Client: A tryptophan near the end of a helix marks this site on ribosomal-protein-alanine N-acetyltransferase from Bacillaceae.

The target sequence is: MFEWKWMTNDAALEIAEWEYEEPYSFYNLQNDVDDLDEFLNPFRWNHYAAIYEKNELVGFYTFNPLNLEEVEIGLGLRPDLTGKGKGVPFVDYALAVAVKWYDPKKLIVKVAEFNERAMAVYEKAGFQKTDHFMQHTNGEEVPFVRMEKKVL

The starting 66-residue minibinder is: MVKRATPEELKRIGLEMFRFGTAQLMPSPDSGYAYVRLPDGEEFALTREEFRAALAAYFAEEERRR

This is the structural model for those sequences.
């Protein structure tokens, strides 16, 4: 059973040190000093949640309300928990939290195109691919997929 | 210490949280409230409805700036 809190200093410092195995090391916060600095800035935590299971930090969510109807969601599961069937429950919980506080009509995620594992998880959770775009990441232009889910 | 916001204060809270990034959401368990501290030290407990009202006020203000 998942529990959540608004982001804390201890959780943020722990998450900032997470390292993923290849090819998912692409997502390491240490890859970009500006991303790391932003993540560790408490004034940016207004939309961040730390996620726990059995009192252990297991992940985090970020929420970006684009307007009153649409919320973009970012998710990060702890590295040692990835690839172990927790993806869909973790995404479902993010949807529940987003609905609780933002009451959106549509949820949006953006996924690096190489990350087929994440896209499969989002599809199982009811997201559909809606667009492809290039994003400047880690000094490069990287292809991304926008995925959306309508909230009924 | 912690108080409930008036509609005028919800607009201010919305701007501090969503435009300026100068408000702090306090770490807390899921209690049905969001606890917010403003730069001047004032603290508010917002229900989910009040949280969404602050967000709505922010977006309304963004429309006016346009």
């Amino acid at each position: 059973m998942f529990e959540w809190k608004w982001m804390t200093n201890d959780a943020a410092l722990e998450i900032a040190e997470w390292e993923y195995e290849e090819p998912y090391s692409f997502y390491n916060l240490q890859n970009d000093v500006d991303d790391l600095d932003e993540f560790l800035n408490p004034f940016r935590w207004n939309h961040y949640a730390a996620i726990y299971e059995k009192n252990e930090l297991v992940g985090f969510y970020t929420f970006n309300p684009l307007n009153l109807e649409e919320v973009e969601i970012g998710l990060g599961l702890r590295p040692d928990l990835t690839g172990k069937g927790k993806g869909v429950p973790f995404v479902d919980y993010a949807l529940a939290v987003a609905v609780k506080w933002y009451d959106p009509k549509k949820l949006i995620v953006k996924v690096a195109e190489f990350n087929e594992r994440a896209m499969a998880v989002y599809e199982k959770a009811g997201f559909q691919k809606t667009d492809h775009f290039m994003q400047h990441t880690n000094g490069e232009e990287v292809p991304f997929v926008r995925m959306e889910k309508k909230v009924l | 210490m912690v108080k409930r916001a008036t509609p005028e204060e919800l607009k201010r809270i919305g701007l501090e949280m969503f435009r300026f990034g100068t408000a702090q959401l306090m770490p807390s368990p899921d209690s049905g409230y969001a606890y917010v501290r403003l730069p001047d030290g004032e603290e508010f407990a917002l229900t989910r409805e009040e949280f969404r009202a602050a967000l709505a006020a922010y977006f309304a203000e963004e429309e006016r700036r346009r």

Consultant: That is target Trp101, met by binder Ala34, Arg48 and Phe51. All structures and binding effects here are computed predictions, not experimental measurements. Each variant is built on and compared with the incumbent, the best design so far.

Client: Would the binder's Arg52Met variant outcompete the starting design?

Consultant: No, plausibly it would lose. Arg52, in the binder's second helix, lies against target Tyr102 and Asp103. Methionine leaves no reliable docking, perhaps because a positive charge suits that aspartate.

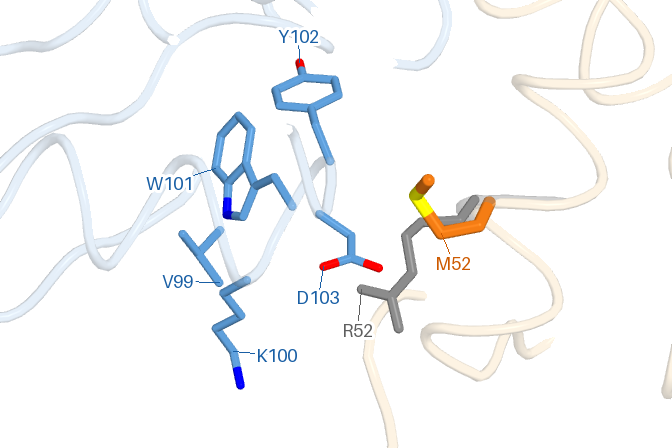
Arg52Met, old side chain gray and new orange, with target residues including Tyr102 and Asp103 in blue. In every panel, a dashed line is a polar contact in that particular model; the description keeps to bonds found in a majority of the models.

Client: Does Pro29Leu tend to improve or spoil binding?

Consultant: It tends to improve predicted binding, and becomes the incumbent. This loop proline has no lasting contact, whereas leucine reaches target Tyr93, Ala96, Val97 and Lys100, and its backbone hydrogen-bonds to Lys100. Covering that largely nonpolar helix face probably helps, though contacts elsewhere also rearrange.

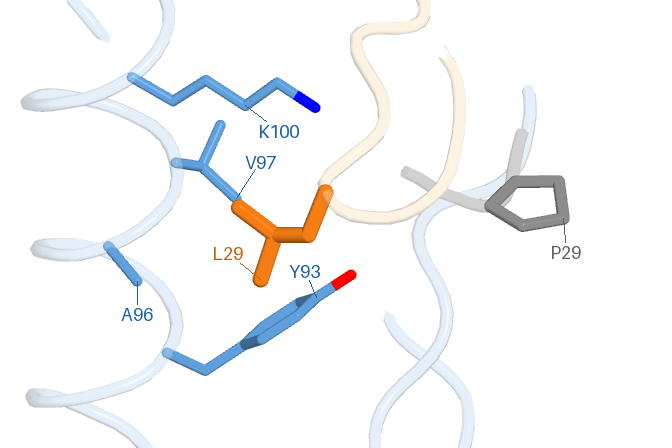
Pro29Leu, superimposed, with target Tyr93, Ala96, Val97 and Lys100.

Client: Should Met26Leu be considered a downgrade?

Consultant: No, essentially a lateral move in the predictions, so methionine stays. In the first strand, both residues rest on target Trp4 and Trp6. Leucine adds target Lys5, but binder Leu25 loses its backbone hydrogen bond to Trp4.

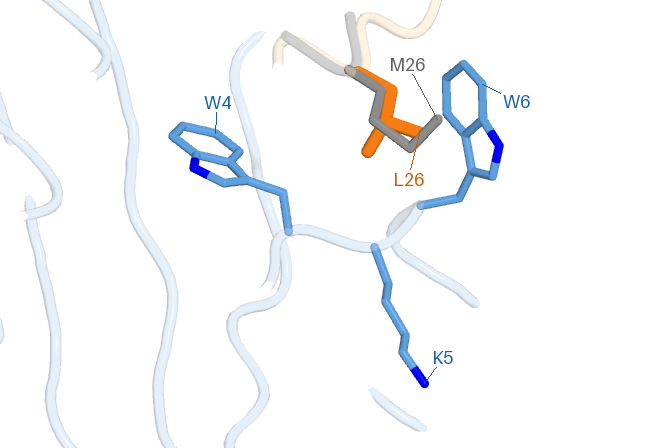
Met26Leu with target Trp4, Lys5 and Trp6.

Client: Your verdict on Met26Gly: help, hindrance or neither?

Consultant: A predicted hindrance. Glycine gives up target Trp4 and only grazes Trp6, suggesting that these rings need a sizeable nonpolar partner.

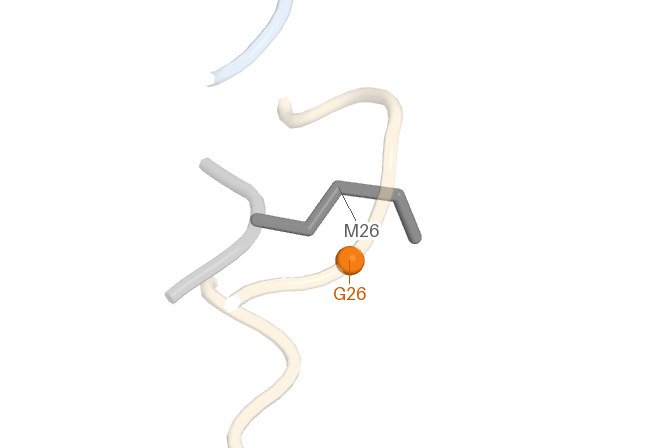
Met26Gly, with the old binder overlaid on the new pose.

Client: Is Phe51His likely to gain or lose affinity?

Consultant: Likely to lose a great deal. Phe51, in the second helix, nestles against target Trp101 and Tyr102. Histidine gives no dependable pose, presumably being too small and polar for that aromatic patch.

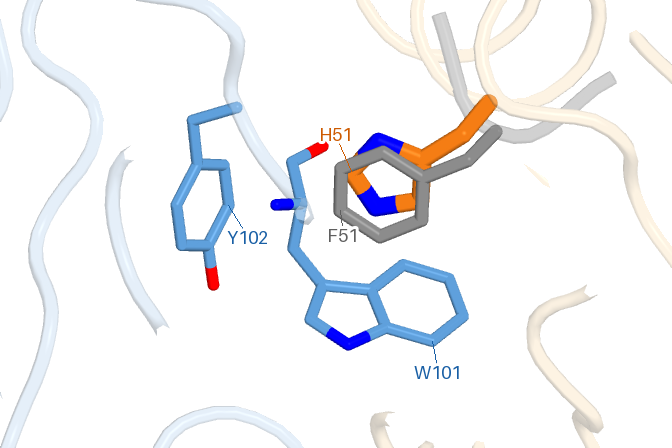
Phe51His with target Trp101 and Tyr102.

Client: Is Gly21Gln an upgrade over the incumbent?

Consultant: No, it is modelled as a sideways move, so glycine stays. The loop glycine skims target Phe43 through Asn46. Glutamine leans on Asn46 and hydrogen-bonds to target His47, but binder Phe18 loses target Tyr102, possibly cancelling the gain.

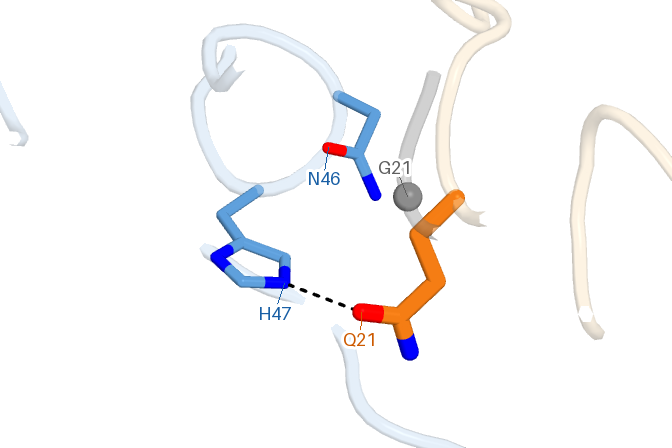
Gly21Gln with target Asn46 and His47.

Client: Would Arg48Glu outcompete the incumbent?

Consultant: No, plausibly it would lose. Arg48, in the second helix, lies along target Lys100 and Trp101 and hydrogen-bonds to the Lys100 backbone. Glutamate keeps both neighbours and forms a salt bridge with Lys100, but the backbone bond goes and the pose shifts.

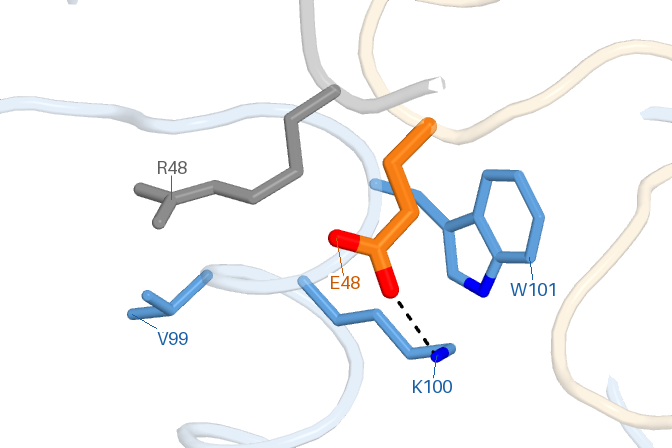
Arg48Glu with target Val99, Lys100 and Trp101.

Client: Does Arg48Tyr tend to improve or spoil binding?

Consultant: It tends to spoil modelled binding. Tyrosine keeps target Lys100 and Trp101 and adds Trp4, yet the pose shifts again. Both replacements lack arginine's bond to the target backbone, which may matter more than their new contacts.

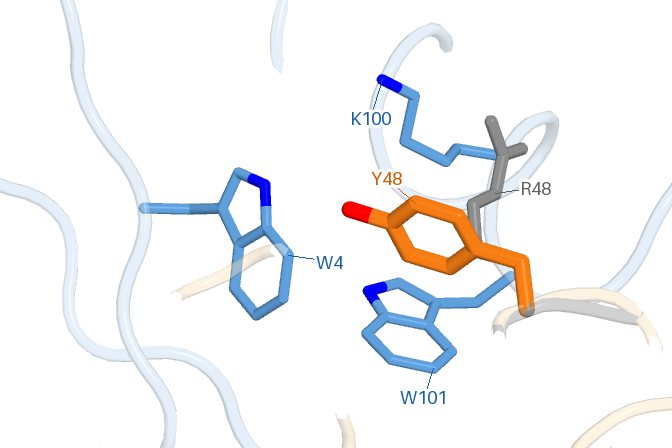
Arg48Tyr, superimposed, with target Trp4, Lys100 and Trp101.

Client: Should we consider Pro27Arg a downgrade?

Consultant: Yes, a large predicted downgrade. This loop proline sits among target Trp4, Val97 and Trp101. Arginine yields no credible complex, probably because a long, charged side chain fits that hydrophobic pocket poorly.

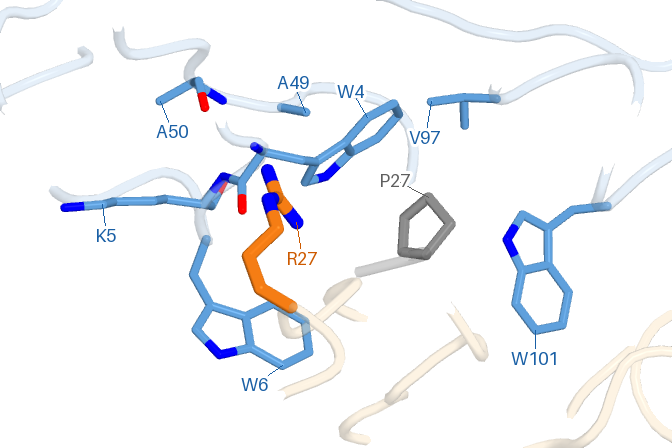
Pro27Arg, overlaid on the earlier pose, with target Trp4, Val97 and Trp101.

Client: Is Val36Ile a help, a hindrance or neither?

Consultant: Neither, really, by prediction, so valine stays. In the second strand, both residues merely brush target Trp6.

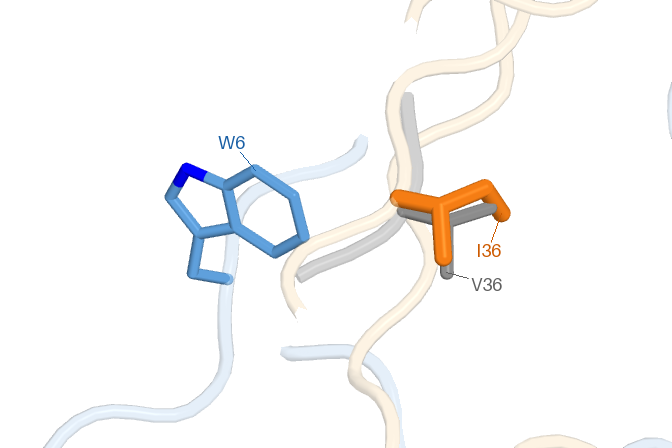
Val36Ile with target Trp6.

Client: Is Gln24Tyr likely to gain or lose affinity?

Consultant: Likely neither; predicted affinity holds, and glutamine stays. Both residues meet target Trp6 and Trp45 from the first strand, so the ring apparently adds little.

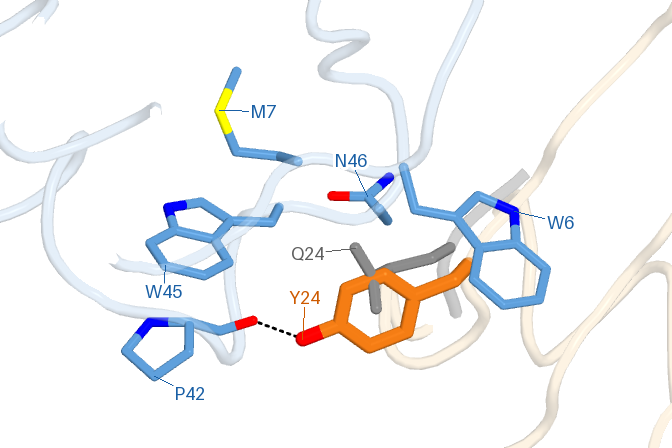
Gln24Tyr with target residues including Trp6 and Trp45.

Client: Is Met17Leu an upgrade?

Consultant: Yes, a computed upgrade, and it is carried forward. The backbone hydrogen bond from this first-helix position moves from target Asn46 to His47. That hardly explains the gain, although leucine might steady the binder's own fold.

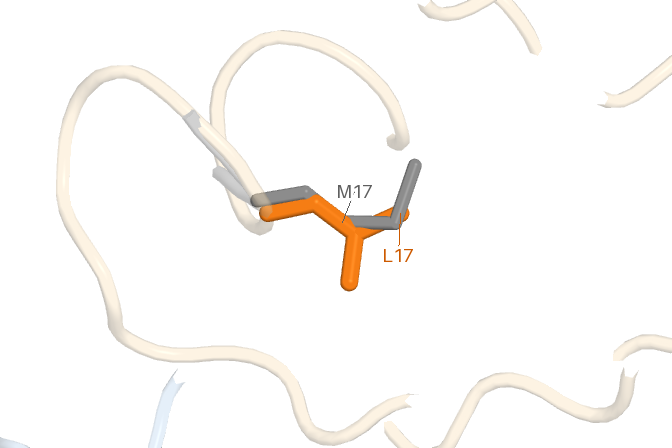
Met17Leu, with no target residue near enough to draw.

Client: Would Arg37Val outcompete the incumbent?

Consultant: No, plausibly it would lose. Arg37, in the second strand, lies against target Trp6, while valine finds no stable partner. Binder Leu25 and Met26 also lose contacts with target Trp4, so arginine's reach may help seat the neighbouring strand.

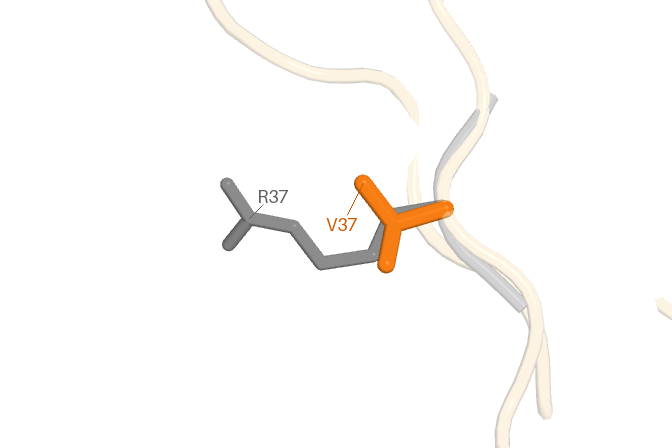
Arg37Val, with the old binder overlaid on the new pose.

Client: Does Pro27Leu tend to improve or spoil binding?

Consultant: It tends to improve predicted binding, and joins the incumbent. Leucine touches the same target residues as proline: Trp4, Val97 and Trp101. It may fill the pocket more snugly, though the contacts alone do not show that.

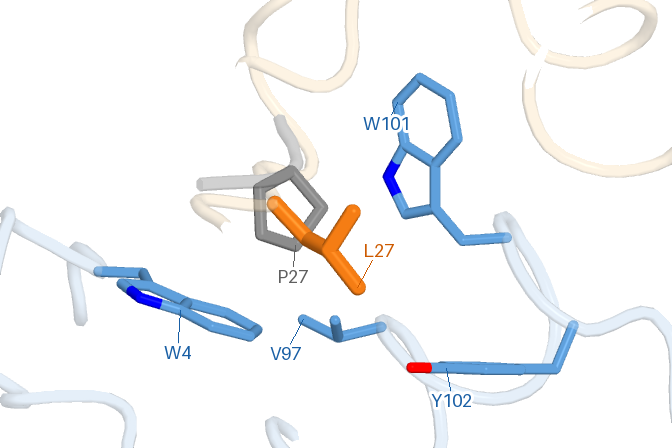
Pro27Leu with target Trp4, Val97, Trp101 and Tyr102.

Client: Should Leu46Met count as a downgrade?

Consultant: No, a lateral move is expected, and leucine stays. Either third-strand residue only grazes target Trp101, and a new contact between binder Leu55 and target Tyr102 brings no evident benefit.

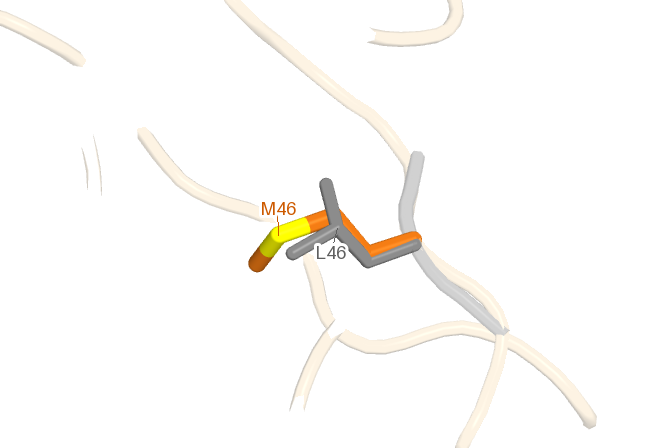
Leu46Met, with no target residue near enough to draw.

Client: What is your verdict on Arg52Met in the present incumbent?

Consultant: A severe hindrance, as modelled. Arginine now hydrogen-bonds to the backbone of target Tyr102, besides touching that residue and Asp103. Methionine's side chain cannot donate such a bond, and again no reliable docking emerges.

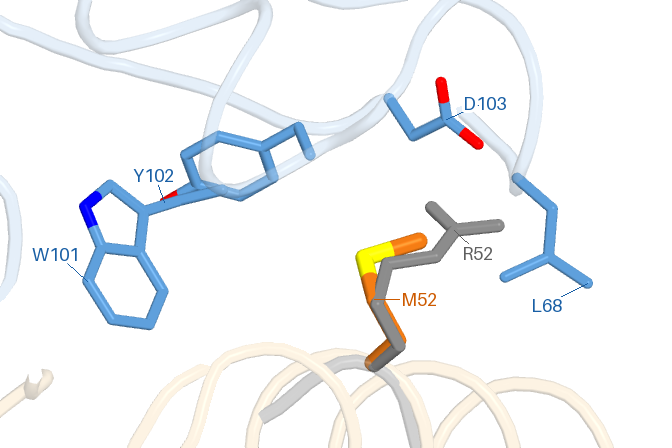
Arg52Met, overlaid on the earlier pose, with target Leu68, Trp101, Tyr102 and Asp103.

Client: Is Leu27Tyr likely to gain or lose affinity?

Consultant: It is predicted to lose heavily. Leucine fits between target Trp4, Val97 and Trp101, whereas tyrosine leaves the binder's placement uncertain. Taken with arginine, this suggests a pocket with little tolerance for extra bulk or polarity.

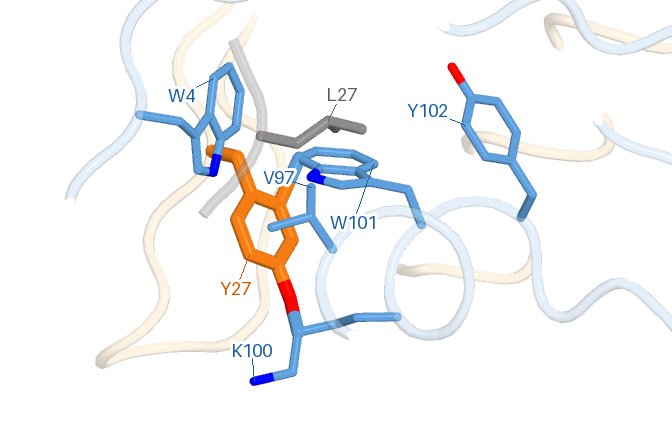
Leu27Tyr with target residues including Trp4, Val97 and Trp101.

Client: Is the Val36Lys substitution an upgrade?

Consultant: No, a steep predicted downgrade. Valine scarcely reaches target Trp6, yet lysine gives no convincing pose. The contacts do not explain this; since isoleucine is tolerated, a charge may disturb the binder's own packing.

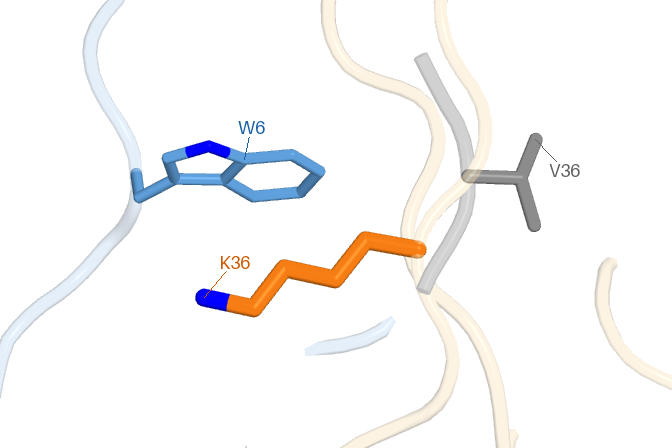
Val36Lys, overlaid on the earlier pose, with target Trp6.

Client: Would Thr47Asn outcompete the incumbent?

Consultant: Plausibly not; they look evenly matched, so threonine stays. Both small polar residues make only glancing contact with target Trp101 from this loop.

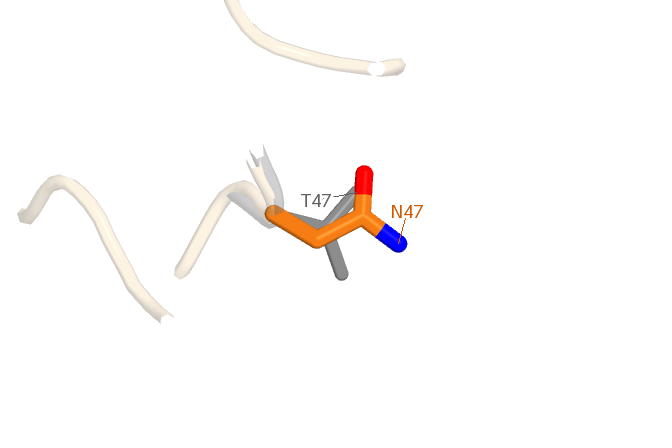
Thr47Asn, with no target residue near enough to draw.

Client: Which design ranks best overall?

Consultant: The one carrying Met17Leu, Pro27Leu and Pro29Leu, predicted to bind far better than the start, with a confidently modelled interface.

Its sequence is: MVKRATPEELKRIGLELFRFGTAQLMLSLDSGYAYVRLPDGEEFALTREEFRAALAAYFAEEERRR

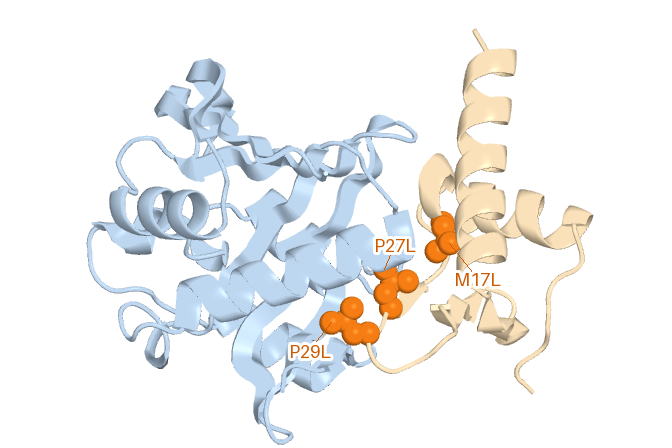
The final complex, target pale blue and binder pale orange, with side chains that differ from the start as orange spheres.

Client: What does this target want from a binder?

Consultant: The predictions favor medium-sized nonpolar side chains in the binder's loop: Leu27 between target Trp4, Val97 and Trp101, and Leu29 on the helix face from Tyr93 to Lys100. Against target Trp4 and Trp6 they favor methionine or leucine at binder position 26, with Arg37 also covering Trp6. Leucine is preferred at 17, for unclear reasons.

In the second helix, they favor Phe51 against target Trp101 and Tyr102, flanked by Arg48 and Arg52, which hydrogen-bond to the target backbone near Asp103. Binder Leu55 and Phe59 cover the target stretch from Pro65 to Leu68, though no variant tests them.

Binder positions 21, 24, 46 and 47 accept the substitutions tried without predicted gain. The predictions argue against arginine or tyrosine at 27, glycine at 26, lysine at 36, valine at 37, histidine at 51, and giving up the arginine at either 48 or 52.